# Binding a charged helix in a DUF465 protein

How do you grip a helix whose exposed face mixes acids, bases and small nonpolar patches? Charged groups must give up water to enter an interface, while alanines and leucines offer only modest surfaces to pack against. That is the problem posed by our target, a DUF465 domain-containing protein from Pseudomonadota.

Here is the target sequence: MFEDKNEMIRQELHDMELEHRALDSAVHALGKDAHADQLQIQRLKKRKLELKDRINRLQSKLIPDLDA

We start from this 87-residue minibinder: HPPTEEEKQERIVKVMLGGIADLREVRRLRRKYPTREVRARYRGVARRMEQVIEAKNDADLAERRLRKFQRAAERAFRAVERAKAQQ

Here is the predicted structure of the unmutated complex.
């Protein structure tokens, strides 16, 4: 397994984690609004969960460098 | 006229969703045109998004601390009033 494959995975993880944090912030802000569109909140929560599942799957593809 | 709490939260949501859309757009461009300029643009959008998230988190933490202080002061005031009523 190559070091550059892990680096590509880490770059993708960084991108996805940033999006996940931004989605989380948007859901939190909507949760403070009593007049918020509940359907929008549910759609964003679903996107956040789907993204977390993708992050977890991609993390499991990282090859541990335990031989160093 | 200061914004209402709802107006503040709607602006935050707009900024967050706009930033997510910008990030997705530049990621799509980076995949198609992996040039130095597009990669730099991606880093700029990503950095701005991190700054907005951090600013919101800091504001939320400050708000929670203020609310805790307000609740503690209210409890102390009520305790004094109860003690006076029992004399």
């Amino acid at each position: 397994m190559f070091e550059d494959k892990n680096e590509m995975i880490r770059q993708e993880l960084h991108d996805m984690e940033l999006e996940h944090r931004a989605l989380d912030s948007a859901v939190h802000a909507l949760g403070k609004d009593a007049h918020a569109d509940q359907l929008q909140i549910q759609r964003l929560k679903k996107r956040k969960l789907e993204l977390k599942d993708r992050i977890n799957r991609l993390q499991s593809k990282l090859i541990p460098d335990l031989d160093a | 006229h200061p914004p209402t709490e709802e107006e503040k939260q709607e602006r935050i949501v707009k900024v967050m969703l706009g930033g997510i859309a910008d990030l997705r757009e530049v990621r799509r461009l980076r995949r198609k045109y992996p040039t130095r300029e597009v990669r730099a643009r991606y880093r700029g959008v990503a950095r701005r998004m991190e700054q907005v998230i951090e600013a919101k988190n800091d504001a939320d933490l400050a708000e929670r601390r203020l609310r805790k202080f307000q609740r503690a002061a209210e409890r102390a005031f009520r305790a004094v009033e109860r003690a006076k009523a029992q004399q």

All structures and binding effects come from computer modelling, and none is measured. We compare each variant with the parent, meaning the best design so far. Mutations are always in the binder, and I mark the target's residues as we meet them.

## Around target Asp15 and Ala29

We begin in binder helix 2 with p.Tyr42Trp, which is predicted to be strongly deleterious. In the parent, Tyr42 rests against target Asp15 and hydrogen-bonds to it. Tryptophan has a larger ring and a differently placed hydrogen-bond donor, which may fit poorly in this particular background. The variant cannot be placed reliably on the target, so that remains a guess.

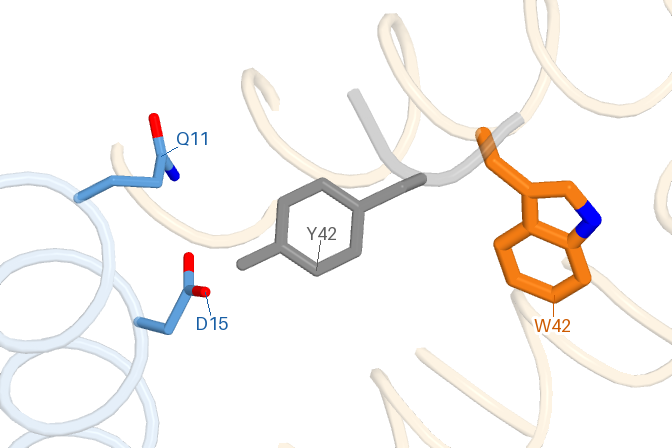
Here p.Tyr42Trp is overlaid on the parent's pose, with the old side chain gray, the new one orange, and target Gln11 and Asp15 blue. Here and below, any dashes link polar atoms that lie close in one sampled model; only those that persist from model to model count as bonds in the text.

With p.Gln9Trp/p.Ile12His/p.Arg27Tyr, all in helix 1, predicted affinity decreases sharply. The parent's Gln9 lies against target Lys32, Ile12 covers target Ala29, and Arg27 touches target Asp15 while forming a salt bridge to target Glu19. Three ring-bearing side chains reshape this face and remove a positive charge. No dependable complex emerges, and we cannot divide the blame.

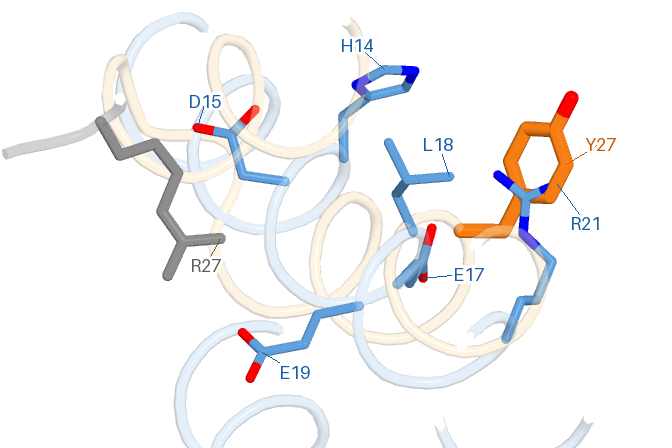
The p.Arg27Tyr mutation is superimposed on the parent's pose near target Asp15, Leu18 and Glu19.

Further along helix 1, p.Arg30Ala is predicted to be beneficial. Arg30 forms a salt bridge with target Asp15, whereas alanine makes no lasting contact. Elsewhere, binder Ile53 gains packing against target Leu18, while binder Met49 and Lys56 lose some of theirs. These contacts do not readily explain the gain, but the bridge is evidently dispensable. This variant becomes the parent.

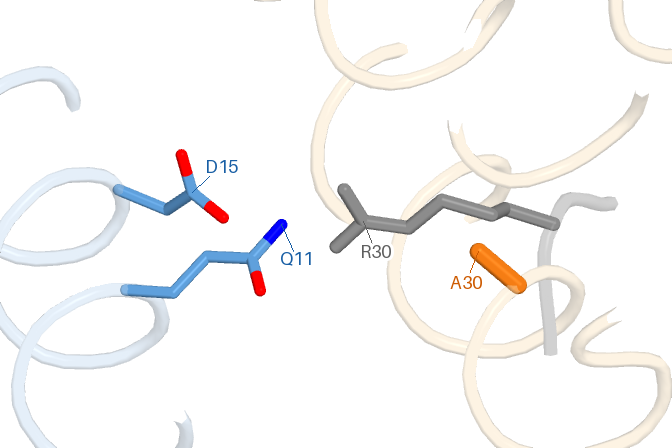
We see p.Arg30Ala with target Gln11 and Asp15.

For p.Ile12Gly, predicted binding is greatly reduced. Ile12 packs against target Ala29, and glycine has no side chain to take its place. Binder Met16 also lets go of target Ala22 and Ser25. The likely costs are lost nonpolar contact and a more flexible helix 1, since glycine is a poor helix former.

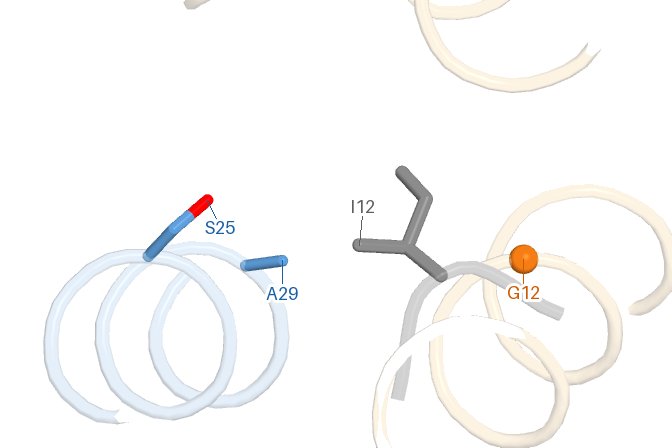
Target Ser25 and Ala29 appear beside p.Ile12Gly.

In helix 2, p.Ala46Val increases predicted affinity. Ala46 only grazes target Leu18, but valine packs against target His14 and Asp15. Its extra methyl groups plausibly fill space between the helices, a reminder that polar residues also offer surfaces for packing. We carry Val46 forward.

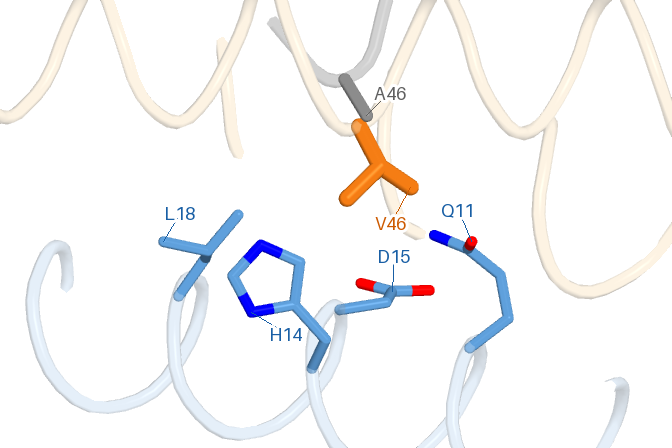
This view shows p.Ala46Val among target Gln11, His14, Asp15 and Leu18.

## Helix 1, from the target's loop to its Glu19

Predicted binding is improved by p.Glu10Arg. Glu10 puts a negative charge near Asp33 in the target's loop, and arginine forms a salt bridge with that same aspartate. Turning repulsion into attraction is the natural reading, and Arg10 joins the parent.

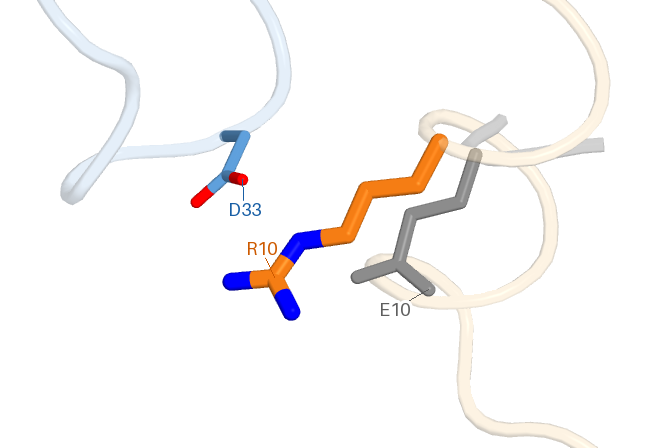
The p.Glu10Arg mutation is drawn with target Asp33.

The combination p.Arg24Glu/p.Arg31Gln/p.Arg43Tyr is far inferior by the score. Arg24 pairs with target Glu19, although it also sits near target Arg47 and Arg54. Glu24 replaces that pairing with one acid facing another. Gln31 reduces a salt bridge with target Glu12 to a hydrogen bond, while Tyr43, in helix 2, turns a faint contact with target Gln11 into packing and a hydrogen bond. Poorer charge matching probably outweighs that addition, though no mutation is isolated.

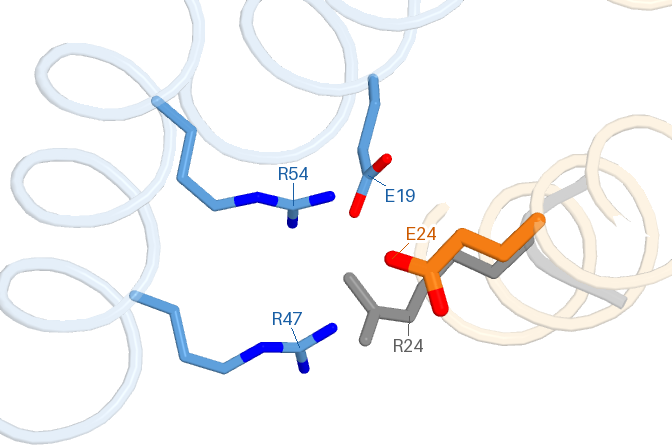
Target Glu19, Arg47 and Arg54 are shown around p.Arg24Glu.

Next, p.Val13Ile is predicted to be strongly deleterious. Val13 nestles against target Ala26, Ala29 and Leu30. Isoleucine keeps the latter two but loses Ala26, and its binder neighbor Ile12 comes off target Ala29. The fit here seems tight enough that a single added carbon disturbs it.

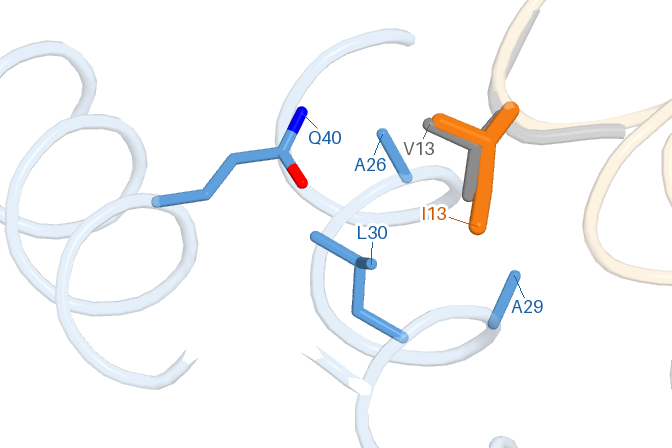
Here is p.Val13Ile with target Ala26, Ala29, Leu30 and Gln40.

Predicted affinity decreases steeply with p.Arg27Gln. In this parent, Arg27 forms salt bridges to both Asp15 and Glu19 of the target, which lie a helical turn apart. Glutamine, shorter and uncharged, merely brushes Glu19. Spanning these acids appears to call for arginine's reach and positive charge.

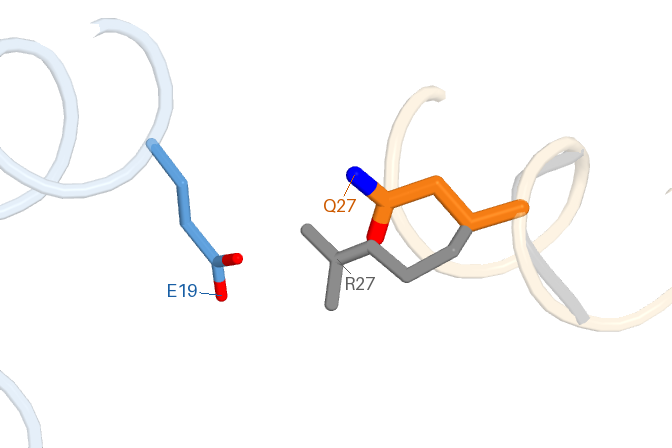
The p.Arg27Gln mutation appears by target Glu19, with the parent overlaid on the variant's pose.

## The middle of the interface, around target Leu18

The variant p.Leu17Tyr/p.Leu23Asn/p.Ile53Gln shows greatly reduced predicted binding. In helix 1, Leu17 lightly touches target Ala26, Gln40 and Leu44, and Leu23 lies against target Asp15 and Glu19. In helix 2, Ile53 covers target Leu18, Arg21 and Ala22. Making all three more polar may erode the nonpolar face, but without a trustworthy placement we cannot tell which change matters.

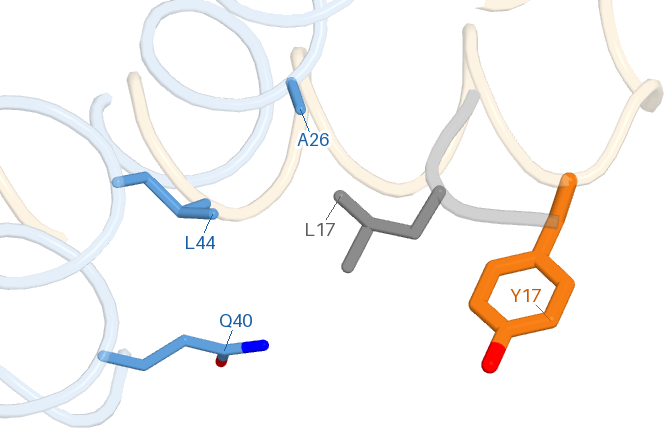
We see p.Leu17Tyr laid over the parent's pose, with target Ala26, Gln40 and Leu44.

For p.Leu23Met/p.Tyr42Ile/p.Lys56Asn, the predicted effect is strongly deleterious. Met23 retains leucine's contact with target Asp15 but loses target Glu19. Ile42 gives up tyrosine's packing against target Gln11 and Asp15, along with the hydrogen bond. In the binder's loop, Asn56 scarcely reaches target Ser25, where lysine rests. Every site loses contact, so the damage may be shared.

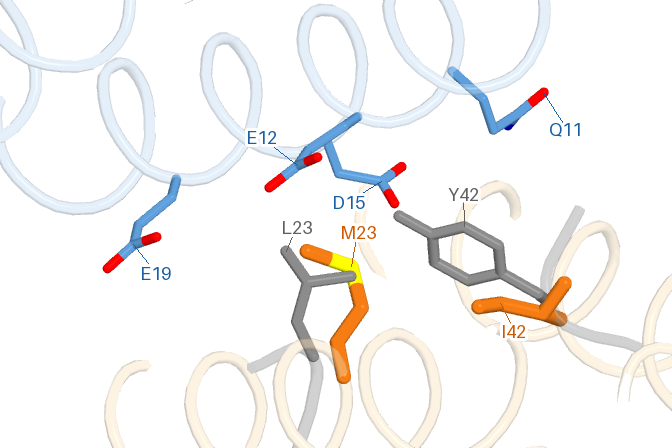
Both p.Leu23Met and p.Tyr42Ile are drawn with target Gln11, Glu12, Asp15 and Glu19.

By the score, p.Leu23Ile/p.Arg31Lys/p.Glu50Phe is markedly inferior. The parent's Glu50, in helix 2, packs against target Leu18 and makes a salt bridge to target Arg21, which phenylalanine cannot form. Ile23 alters the branching of a side chain facing target Asp15 and Glu19, and Lys31 shortens the partner of target Glu12. The modelled arrangement is too uncertain to separate these possible causes.

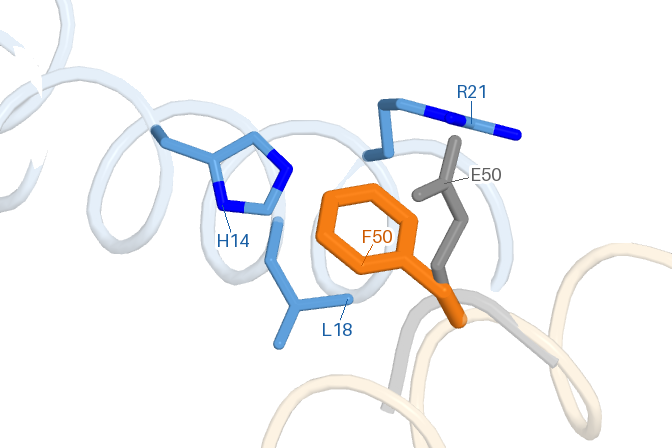
Target His14, Leu18 and Arg21 accompany p.Glu50Phe.

With p.Met16Phe/p.Arg31His/p.Ile53Tyr, predicted binding is essentially unchanged. Phe16 keeps methionine's contacts with target Ala22 and Ser25, and Tyr53 keeps isoleucine's with target Leu18, Arg21 and Ala22. His31 trades the salt bridge to target Glu12 for a hydrogen bond and packing. There seems to be room for these rings, although binder Ile12 and Val13 slip off target Ala29. We keep the parent.

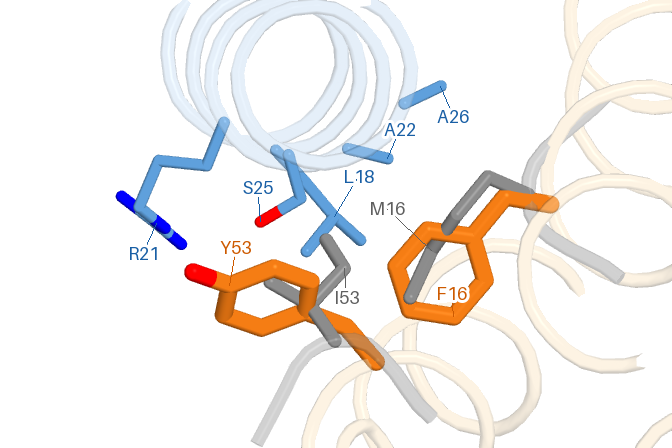
This close-up shows p.Ile53Tyr and p.Met16Phe with target Leu18, Arg21, Ala22 and Ser25.

On its own, p.Ile53Arg is predicted to be about neutral. Arginine covers the same target Leu18, Arg21 and Ala22 as isoleucine, presumably using its hydrocarbon stem. It brings like charge close to target Arg21, whose bridge to binder Glu50 disappears, while binder Met49 gains contact with target Leu18. These effects may cancel, and Ile53 stays.

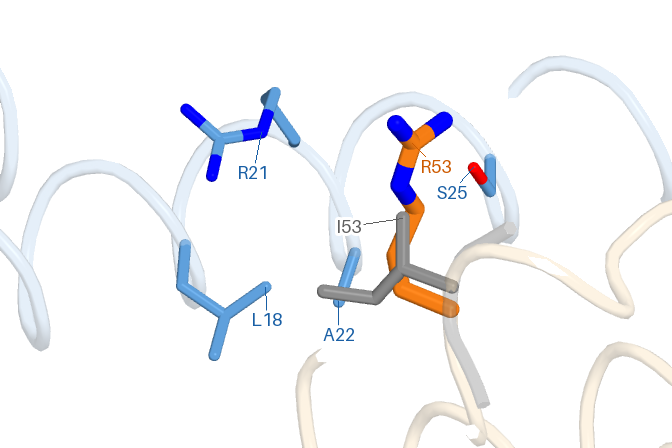
Here p.Ile53Arg faces target Leu18, Arg21, Ala22 and Ser25.

## The acidic stretch, from target Glu7 to Glu19

Now p.Arg24Lys/p.Arg31His/p.Tyr42Trp increases predicted affinity. Lys24 still lies against target Glu19 and near target Arg47, but loses both the salt bridge and the proximity to target Arg54. His31 again exchanges its salt bridge with target Glu12 for packing and a hydrogen bond. Trp42 preserves tyrosine's contacts, including the hydrogen bond to target Asp15, and extends to target Met8 and Glu12.

Remember that p.Tyr42Trp alone is predicted to be strongly deleterious in the starting design. Its broader packing may depend on its companions here or on the mutations already adopted. The credit belongs to the combination, and all three enter the parent.

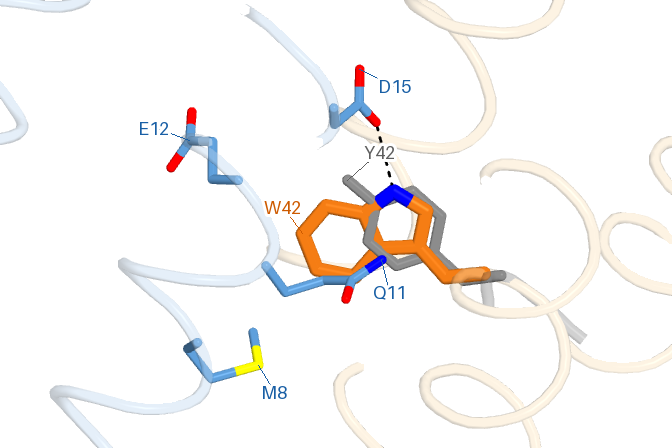
The p.Tyr42Trp mutation is shown with target Met8, Gln11, Glu12 and Asp15.

With p.Arg27Asn, predicted binding is sharply reduced. Arg27 packs against target Glu12 and Asp15 and bridges target Asp15 and Glu19. Asparagine manages only a hydrogen bond to Asp15, and nearby packing thins too. As with glutamine, a neutral amide seems a poor substitute for a long cation among these acids.

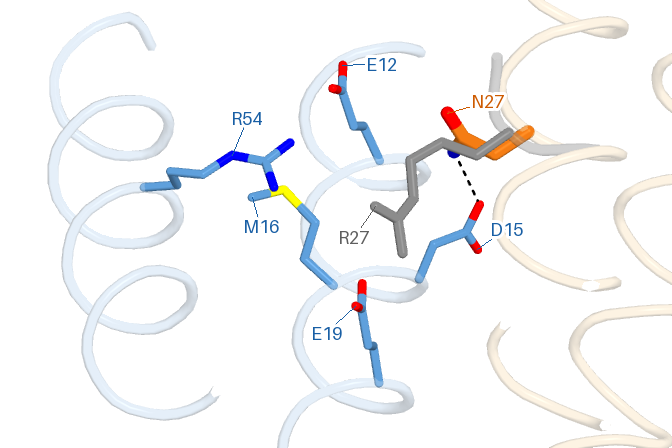
Target Glu12, Asp15, Glu19 and Arg54 are drawn around p.Arg27Asn.

The set p.Val13Leu/p.Ile20His/p.Glu50Asp is predicted to be highly deleterious. In the parent, Val13 touches target Ala29 and Leu30, Ile20 sits midway along helix 1 against target Glu19, Ala22 and Leu23, and Glu50 pairs with target Arg21. Extra bulk at 13, a polar ring at 20 and a shorter acid at 50 could each hurt. We have no reliable bound structure to decide among them.

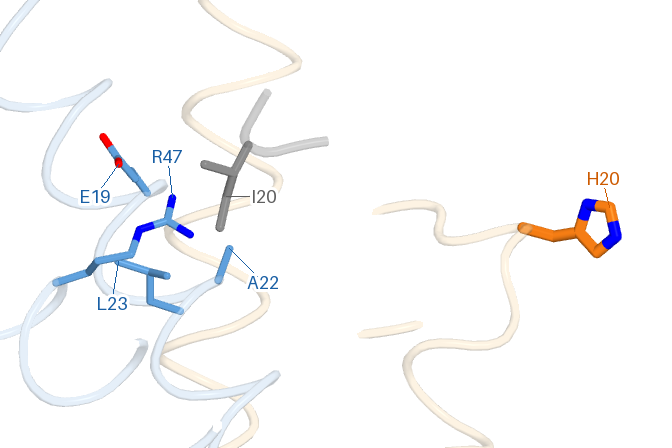
We see p.Ile20His superimposed on the parent's pose, with target Glu19, Ala22, Leu23 and Arg47.

For p.Trp42Arg, predicted affinity decreases greatly. Arginine makes a salt bridge to target Asp15 but forfeits the ring's packing across target Met8, Gln11, Glu12 and Asp15. Binder His31, Arg39 and Val46 lose contacts as well. Even beside acids, a broad ring is apparently worth more at this position than a complementary charge.

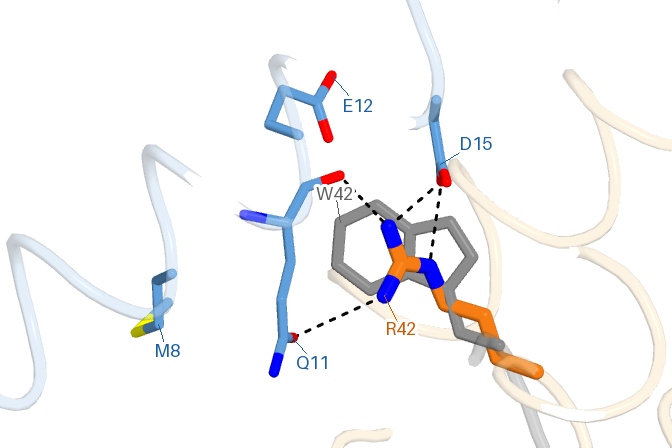
This view places p.Trp42Arg by target Met8, Gln11, Glu12 and Asp15.

Next door, p.Arg43Leu is far inferior by the score. Arg43 only skims target Glu7 and Gln11, and the leucine variant has no well-defined placement. Such light contacts do not explain so large an effect, although longer-range attraction to the acidic stretch might contribute.

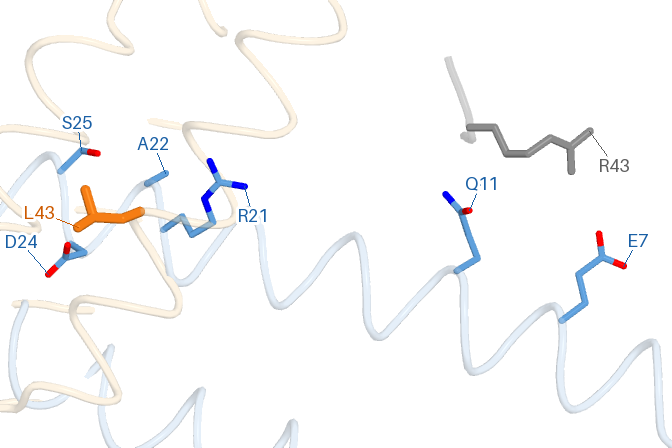
The p.Arg43Leu mutation is overlaid on the parent's pose, with target residues including Glu7 and Gln11.

## The whole interface

The best design overall is p.Glu10Arg/p.Arg24Lys/p.Arg30Ala/p.Arg31His/p.Tyr42Trp/p.Ala46Val. Its predicted binding is greatly improved over the start, and its interface is modelled with confidence.

Its sequence is: HPPTEEEKQRRIVKVMLGGIADLKEVRRLAHKYPTREVRARWRGVVRRMEQVIEAKNDADLAERRLRKFQRAAERAFRAVERAKAQQ

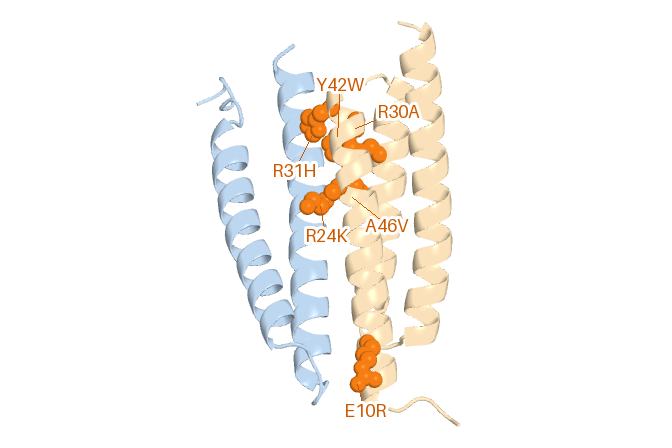
The whole complex shows the target in pale blue and the binder in pale orange, with side chains that differ from the start as orange spheres.

So what does this target want? The predictions favor a nonpolar strip flanked by well-placed charges. Binder Ile12 and Val13 cover the patch around target Ala29, while binder Met16, Ile20, Leu23, Val46 and Ile53 continue the packing along the target helix. Position 53 appears tolerant of other large side chains that keep its contacts.

For charge, they favor Arg27 between target Asp15 and Glu19, Arg10 beside target Asp33, and keeping Arg43, yet prefer alanine to arginine at 30. Position 42 is best served by an aromatic ring that can hydrogen-bond to target Asp15, with tryptophan favored only in the background that includes Lys24 and His31.

The predictions argue against glycine at 12, extra bulk at 13, neutral amides at 27 and arginine at 42. Less directly, because those mutations come in groups, they also discourage an acid at 24, polar replacements at 20 and 23, and giving up the glutamate at 50 that reaches target Arg21.